# A nanobody against a SapC family protein from Alteromonadales

Target sequence: MSNYKALDCVTHQTLKVRNQYGKEFGDNINQVLVFPTEFESLHREYPIFFRHSATAGYYAVCILGFDKSENLFLDNTHWAARYIPAMSMRGPFALQLITNTSDQHTMADPIVMVDIDDARISSEIGEPVFKTHGGYTPYFEQIMQAMQRIHVGSHSAGDFFAMLTKFDLIEPVEIAVNLGQMGTCSMANLFTISRERLAALGAEELHELNGLGLLEHCFAVVSSAGNIAHLVNMKMHSSHSPKL

Starting nanobody, numbered sequentially along the chain like the target: EVQLVESGGGLVQAGDSLRLSCTASGRTLSSAFVAWFRQAPGKEREFVSVINLSDGATDYADSVRGRFSISADSAKNTVYLQMNSLKPEDTAVYYCAVSQPVYGVPGYEERDYFHWGQGTQVTVSS

Here is the predicted structure of the unmutated complex.
């Protein structure tokens, strides 16, 4: 059960965080929510796909594994990638949007929250959040950057998916992969950007996407699909090596 | 801070109906995701239903779809879970959770939620 409190330099002065990843921290997941602000970093190592929900509309995920609770990037306490998705990088920290009790139309700046019951939290072991003389440590500056990517990306994602819908670029896809003697895995209920429709866009459509900074995101998503082969290789290599 | 109080749990027979309530205090829930989760004995907590209070959109776990209905009464700062055609498999502690949604957050995971109620027990006998 999570227990989020507003991060406070007096109350949490001695707070330290284990900068580690693993099943004990809940990182054994086969996909994670991602945002357009990360696509440039993600597309080099992760497949990026979309899902759709009745409550949230379209949203982007990166694929970490094929089976439920599988994260192929976990190697003991280490996340074996050059880029860690911001939703995983943030650890026990989150942003909360504060809405006033009145009918305010303006959004307040987000509040940094910490789950004080998170398994990473300690007063003795790990990376400090605050410097002795005040201010954030270099470790926590990296966490703030990850949360900033989430904050900015979550706002820009609406424009991104609205434009993809306007130009009819979203198409359903199913991932089906052959794992040799381990059988076949499939992942359904995914969406991607149609290569054919993207290639067929006219000059005005391309200009609009590029002018909004969205065209590069489209190519990152399309290019990322090649990373499925890398995930297959990681899974097959893992099955040939004793892990227990 | 936001405080969530669930009520309406109890012991019922299979086939009966029950309505759970989740009342918030301290803040208005007018633009939040509000969800119900449940935990049966010896099992992991699982998603049951979610409502997006900004537009009224709802979703349900497959195991309860068509039997359960989530709704809200903004004047009472309350979210309801109407549970019809109850089965013994629905026996669990039911938890209410609230989050301030960021665009694109799906609302199906425990980690999407910042504030939780203490839970209410629902027991369905055969």
């Amino acid at each position: 059960m999570s227990n989020y409190k507003a991060l406070d330099c007096v109350t949490h002065q001695t707070l330290k965080v284990r900068n580690q990843y693993g099943k004990e921290f809940g990182d054994n997941i086969n996909q994670v929510l991602v945002f357009p602000t990360e696509f440039e970093s993600l597309h080099r190592e992760y497949p990026i796909f979309f899902r759709h929900s009745a409550t949230a509309g379209y949203y982007a995920v990166c694929i970490l594994g094929f089976d439920k609770s599988e994260n192929l990037f976990l190697d003991n306490t280490h996340w074996a990638a050059r880029y860690i998705p911001a939703m995983s990088m943030r650890g026990p920290f989150a942003l909360q949007l504060i809405t006033n009790t009145s009918d305010q139309h303006t959004m307040a700046d987000p509040i940094v929250m910490v789950d004080i019951d998170d398994a990473r939290i300690s007063s003795e072991i790990g990376e400090p959040v605050f410097k002795t003389h005040g201010g954030y440590t270099p470790y926590f500056e990296q966490i703030m950057q990850a949360m900033q990517r989430i904050h900015v990306g979550s706002h820009s994602a609406g424009d991104f998916f609205a434009m993809l819908t306007k130009f009819d670029l979203i198409e359903p896809v199913e991932i089906a992969v052959n794992l040799g003697q381990m059988g076949t895995c499939s992942m359904a209920n995914l969406f991607t950007i149609s290569r054919e429709r993207l290639a067929a866009l006219g000059a005005e459509e391309l200009h609009e996407l590029n002018g909004l900074g969205l065209l590069e995101h489209c190519f990152a998503v399309v290019s990322s699909a090649g990373n499925i082969a890398h995930l297959v290789n990681m899974k097959m290599h893992s099955s040939h090596s004793p892990k227990l | 801070e936001v405080q969530l109080v669930e009520s309406g749990g109890g012991l019922v027979q299979a086939g009966d109906s029950l309505r759970l309530s989740c009342t918030a205090s301290g803040r208005t829930l007018s633009s939040a995701f509000v969800a119900w989760f449940r935990q049966a004995p010896g099992k992991e907590r699982e998603f049951v239903s979610v409502i997006n209070l900004s537009d009224g959109a709802t979703d349900y776990a497959d195991s309860v779809r068509g039997r359960f209905s989530i709704s809200a009464d903004s004047a009472k700062n309350t979210v309801y879970l109407q549970m019809n055609s109850l089965k013994p498999e629905d026996t669990a502690v039911y938890y209410c959770a609230v989050s301030q949604p960021v665009y694109g957050v799906p609302g199906y995971e425990e980690r999407d939620y910042f504030h939780w109620g203490q839970g209410t027990q629902v027991t369905v006998s055969s």

All structures and binding outcomes here are computed predictions, and none comes from an experiment.

## CDR3 and its neighboring loops

Round 1 makes the binder mutations S31→R and P106→E. In CDR1, S31 only grazes target T99, while P106 in CDR3 rests against target L33 and Y59 and hydrogen-bonds to target T55 through its backbone. The variant comes out about level in the prediction, so the starting design remains the parent sequence. R31 finds no lasting partner. E106 keeps the backbone bond and adds a hydrogen bond to target Y59, but binder A57, Y95 and Y108 lose contacts, so gains and losses may cancel.

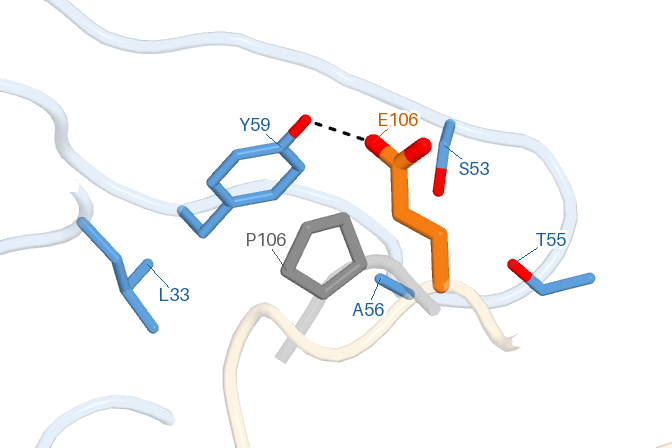
P106→E beside target L33, S53, T55 and Y59, with the old side chain gray, the new one orange and target residues blue. Here and below, any dashes link polar atoms that lie close in one sampled model; only those that persist from model to model count as bonds in the text.

Round 2 tests Y108→I and F114→Y, both in CDR3. Y108 lies against target S53, and F114 against target Y4, A94, L95 and Q96. The calculation finds little to choose between variant and parent, and the parent stays. I108 just reaches target Y59, while Y114 keeps target Y4 and A94. Retaining an aromatic ring at 114 may be enough to preserve that patch.

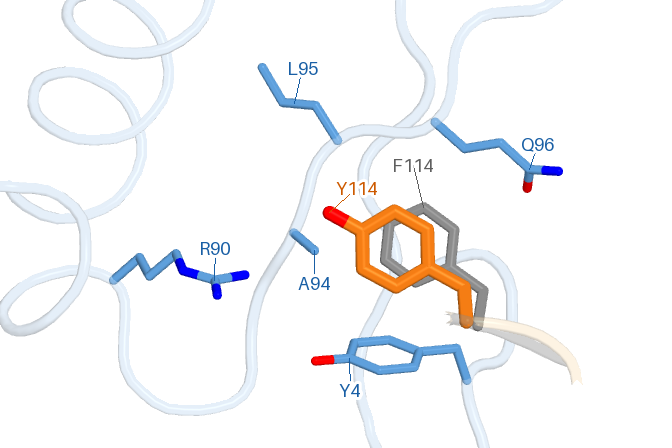
F114→Y among target Y4, A94, L95 and Q96.

Round 3 pairs R27→I in CDR1 with V102→D in CDR3. R27 brushes target I98 and T99, and V102 leans on target L97. This variant comes out ahead in the prediction and becomes the parent sequence. The nanobody settles into a different position, with I27 against target I98 and D102 loosely near target F35, I150, H151 and S154. Binder Y103 gains target M87 and I150. Burying its ring among these nonpolar helix residues could explain the advantage, though neither mutation can be credited alone.

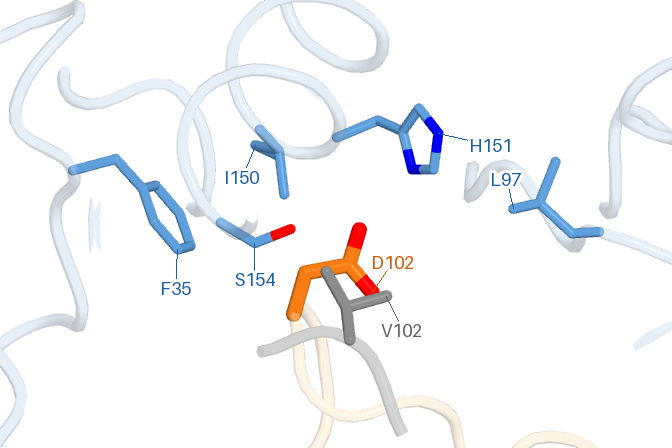
V102→D with target F35, L97, I150, H151 and S154.

Round 4 introduces L53→P in CDR2 and D102→T. L53 has no regular partner, and D102 lies lightly against the target patch around H151. The calculation disfavors the pair, and it is dropped. P53 stays clear of the target, and T102 skims target H151, S154 and H155. Binder F33 and N52 let go of target T55, while binder R111 comes near the like-charged target R90. Proline may distort CDR2, or the aspartate may have helped position CDR3.

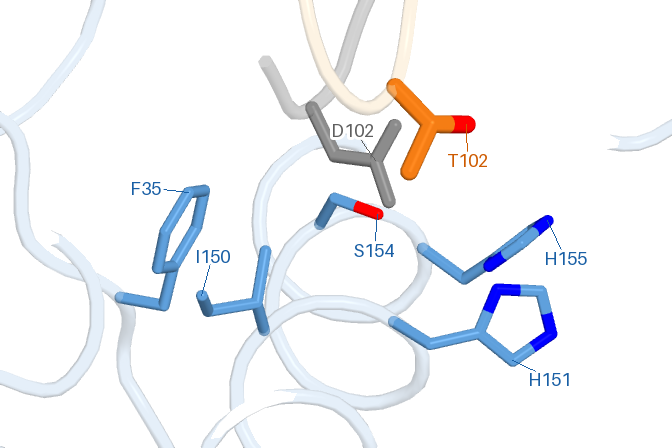
D102→T near target H151, S154 and H155.

Round 5 combines N52→R in CDR2 with F114→L. N52 touches target T55 and hydrogen-bonds to its backbone, while F114 covers target Y4, A94 and Q96. The variant falls behind in the prediction, leaving the parent unchanged. R52 preserves the hydrogen bond but not the snug contact, and L114 no longer reaches target A94. Leucine probably fills this site less well than a flat ring, although the arginine may share the cost.

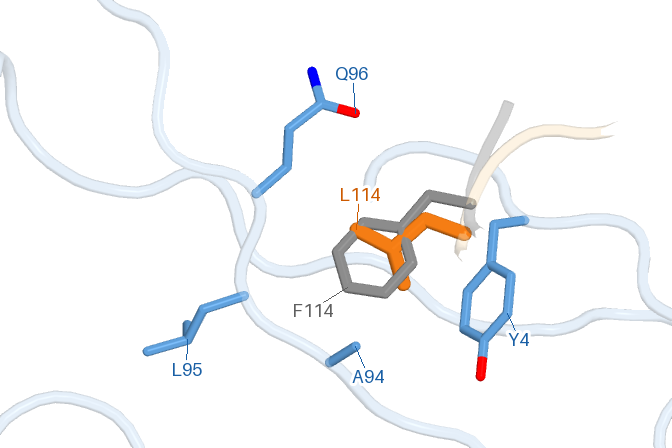
F114→L beside target Y4, A94, L95 and Q96.

Round 6 changes adjacent CDR3 residues, D102→S and Y103→L. D102 makes only light contacts, whereas Y103 nestles among target M87, R90, A94 and I150 and hydrogen-bonds to the backbone of target L95. These mutations are disfavored by the calculation and are not kept. S102 forms a backbone hydrogen bond with target S154, but L103 only grazes target F35, I150 and S154. Leucine lacks tyrosine's reach and hydroxyl, a plausible source of the loss.

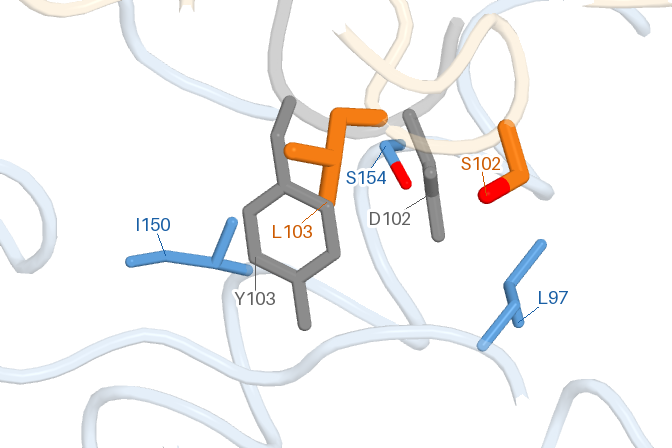
Y103→L and D102→S near target L97, I150 and S154, with the old binder superposed on the new pose.

## CDR1 and CDR2

Round 7 makes L29→S in CDR1 and D55→S in CDR2. L29 has no consistent contact, and D55 just meets target T55. The calculation favors the variant, which takes over as the parent sequence. S55 sits free of the target, while S29 rests on target L97. Next to it, binder T28 now hydrogen-bonds to the backbone of target L97 and pairs backbone to backbone with target T99. A smaller residue at 29 may let CDR1 approach closely enough for these bonds.

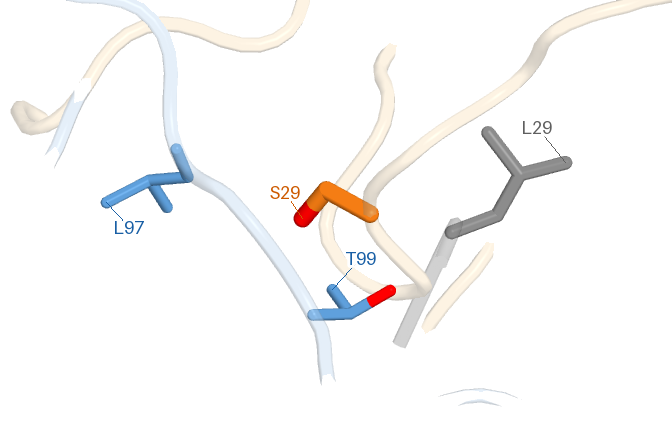
L29→S beside target L97 and T99.

Round 8 tries A57→Y and T58→Q in CDR2. A57 sits against target T55, and T58 lightly touches target A54 and T55. The variant lands far behind in the prediction and is discarded. No reliable complex emerges, so its contacts cannot be read. One possibility is that tyrosine is too bulky for the space alanine occupies against this target loop.

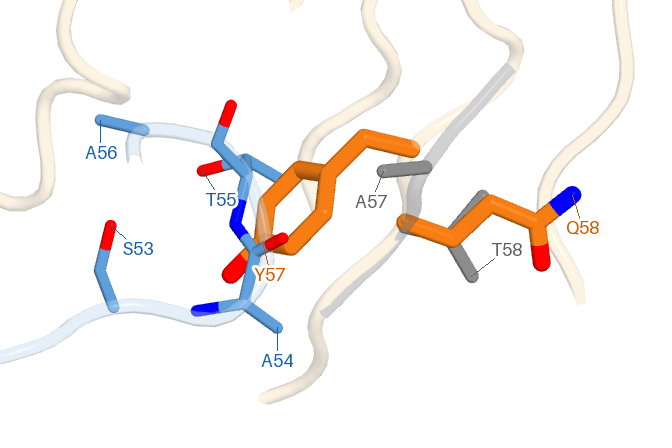
A57→Y and T58→Q near target A54, T55 and A56, with the variant overlaid on the parent's pose.

## Along CDR3

Round 9 brings P101→I and Y113→D. P101 skims target L95 and L97, and Y113 makes a backbone hydrogen bond with target S2. The calculation strongly disfavors the pair, so the parent stands. The nanobody cannot be placed with confidence. Aspartate could in principle make the same backbone bond, so the cause may be a change in the shape of CDR3 after losing the rigid proline or the aromatic ring.

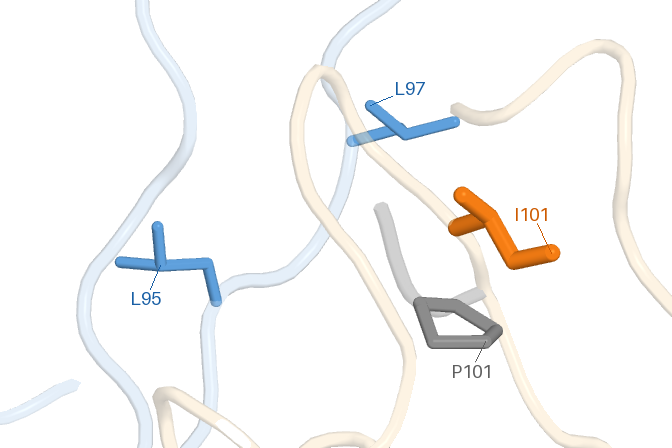
P101→I near target L95 and L97, with the variant overlaid on the parent's pose.

Round 10 tests P106→L and Y108→M. P106 contacts target Y59 and bonds through its backbone to target T55, while Y108 lies on target S53. The variant comes out behind in the prediction and is set aside. L106 merely brushes target T55, M108 finds no steady partner, and binder F33 and D59 also lose their hold on target T55 and A54. Two flexible nonpolar side chains seem to fit this edge less well than the original rings.

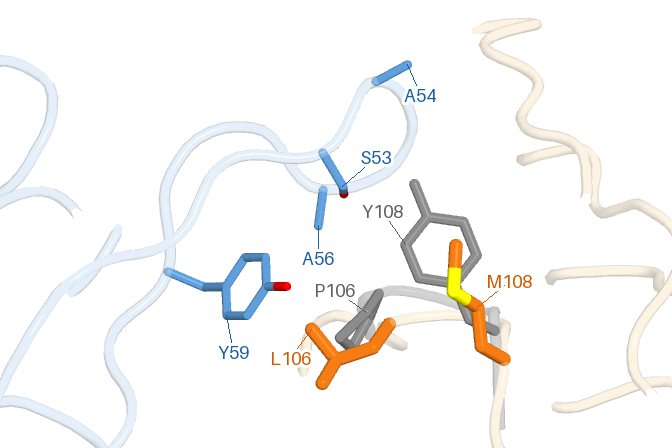
P106→L and Y108→M beside target S53, A54, A56 and Y59.

Round 11 combines Y103→T with Y113→D. In the current parent, Y103 is surrounded by target L33, F35, M87, R90 and I150 and hydrogen-bonds to that arginine, while Y113 has its backbone bond to target S2. The variant is heavily disfavored by the calculation and is not kept. No dependable binding geometry appears. Threonine is probably too short to fill the pocket, but Y113→D could also be responsible.

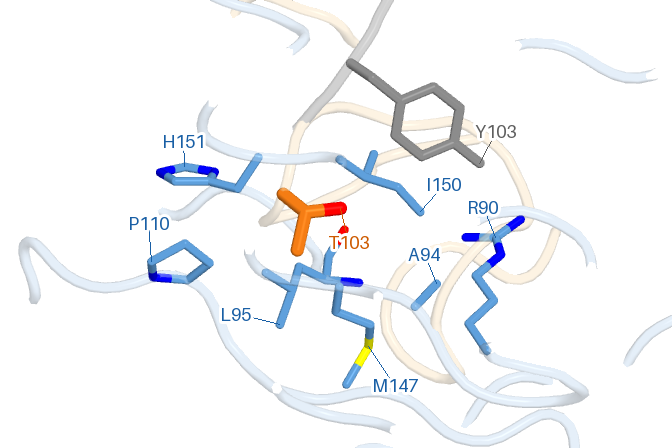
Y103→T with target R90, M147 and I150, the variant being overlaid on the parent's pose.

Round 12 pairs Y103→M with Y113→D, replacing the same pocket tyrosine and the same neighbor of target S2. It too finishes far behind in the prediction, and the parent is retained. The placement is again uncertain. A longer nonpolar side chain at 103 offers no rescue, yet with Y113→D present in both rounds, the two positions cannot be judged separately.

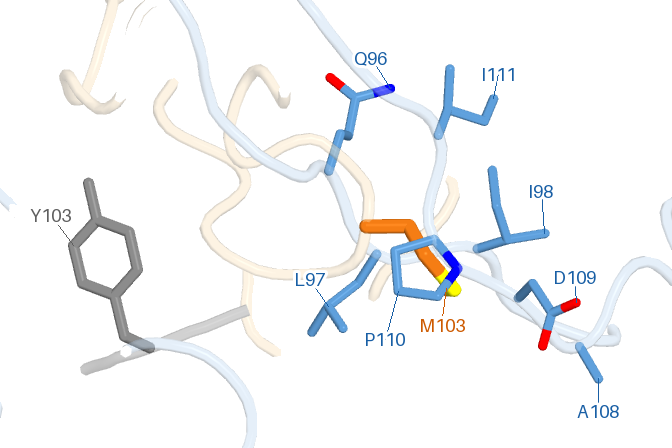
Y103→M with target Q96, L97, I98 and P110, the variant being overlaid on the parent's pose.

Round 13 makes P106→R and R111→S. P106 engages target T55 and Y59, and R111 grazes target I29. The calculation disfavors this variant by a wide margin, and it is dropped. R106 still touches target Y59 but loses the backbone bond, while S111 only brushes target Y4. Farther away, binder T28 loses its bonds to target L97 and T99, and binder E1 its salt bridge to target K5. The whole nanobody may be seated less well. Proline itself does not appear essential, since the variant with E106 kept the backbone bond and held level.

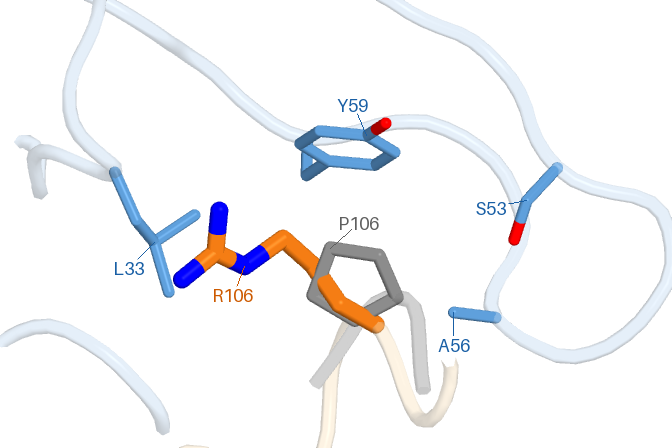
P106→R near target L33, S53, A56 and Y59.

## CDR3 with CDR2 and CDR1

Round 14 tries N52→M and Y103→K. N52 hydrogen-bonds to the backbone of target T55, and Y103 fills the pocket beside target R90. The variant trails far behind in the prediction and is not carried forward. It has no trustworthy docked position. Methionine lacks asparagine's hydrogen-bonding amide, and lysine would bring positive charge into a largely nonpolar site next to an arginine, so either could be costly.

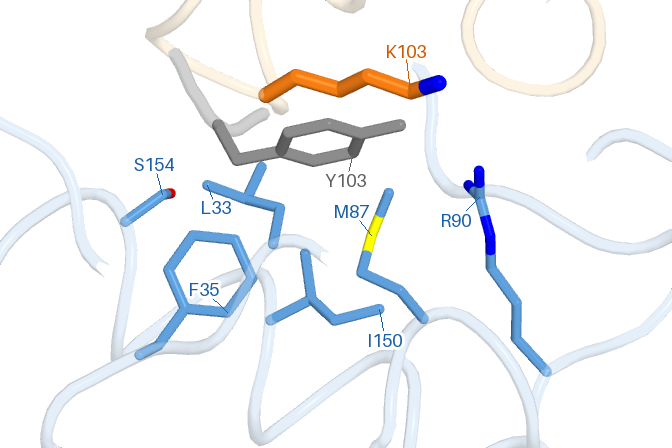
Y103→K with target L33, F35, M87, R90 and I150.

Round 15 introduces F33→V in CDR1 and G104→K in CDR3. F33 presses against target T55, and G104 lightly touches target L33 and S154. The variant is favored by the calculation and becomes the parent sequence. V33 makes no lasting contact, but K104 lies against target A56, and binder V50 and N52 close onto target T55. Binder R111 gains target I29, while binder W116 loses a hydrogen bond to target S2. Removing the bulky ring may let the target loop settle against CDR2, with the lysine's hydrocarbon stem adding contact.

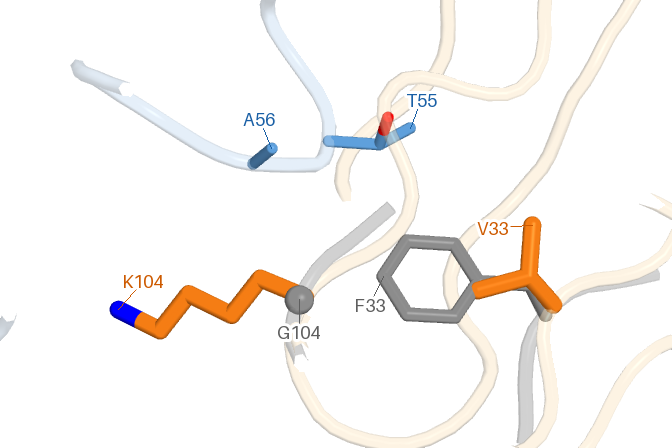
G104→K and F33→V beside target T55 and A56.

## The whole interface

The best design overall is the round 15 variant, which carries R27→I, L29→S, F33→V, D55→S, V102→D and G104→K. It comes out far ahead of the starting nanobody in the prediction, with a confidently modelled interface.

Final sequence: EVQLVESGGGLVQAGDSLRLSCTASGITSSSAVVAWFRQAPGKEREFVSVINLSSGATDYADSVRGRFSISADSAKNTVYLQMNSLKPEDTAVYYCAVSQPDYKVPGYEERDYFHWGQGTQVTVSS

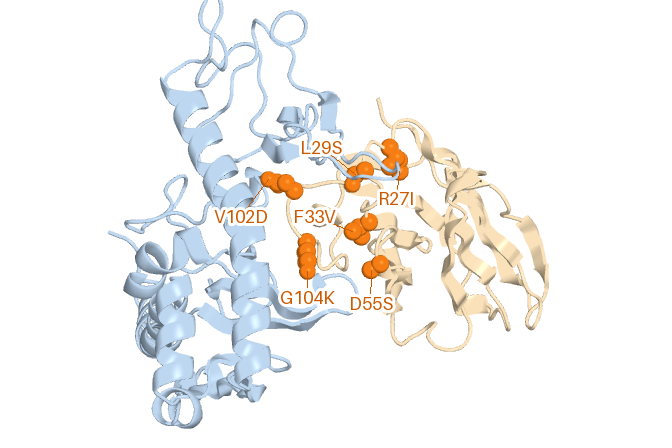
The whole final complex, with the target pale blue, the binder pale orange and side chains that differ from the start as orange spheres.

## What this target wants from a binder

Mutations always come in pairs here, so each single-position preference is an inference. In CDR3, the predictions favor tyrosine at binder 103, filling the pocket of target L33, F35, M87 and I150 and hydrogen-bonding to target R90. They favor aspartate at 102, which ends up hydrogen-bonded to target H151, and an aromatic ring at 114 against target Y4 and A94.

Around target T55, they favor compact binder residues such as V33, N52 and A57, along with K104 against target A56 and a residue at 106 that preserves the backbone bond. Along target L97 to T99, they favor a small residue at binder 29, which accompanies the hydrogen bonds from binder T28. The target's N-terminus is held by binder Y113 to H115 and by framework residues E1, R45, Y95 and W116.

The changes to avoid are those found in disfavored variants: nonaromatic residues at binder 103 or 114, aspartate at 113, isoleucine at 101, proline at 53, longer side chains at 52, 57 and 58, and leucine or arginine at 106.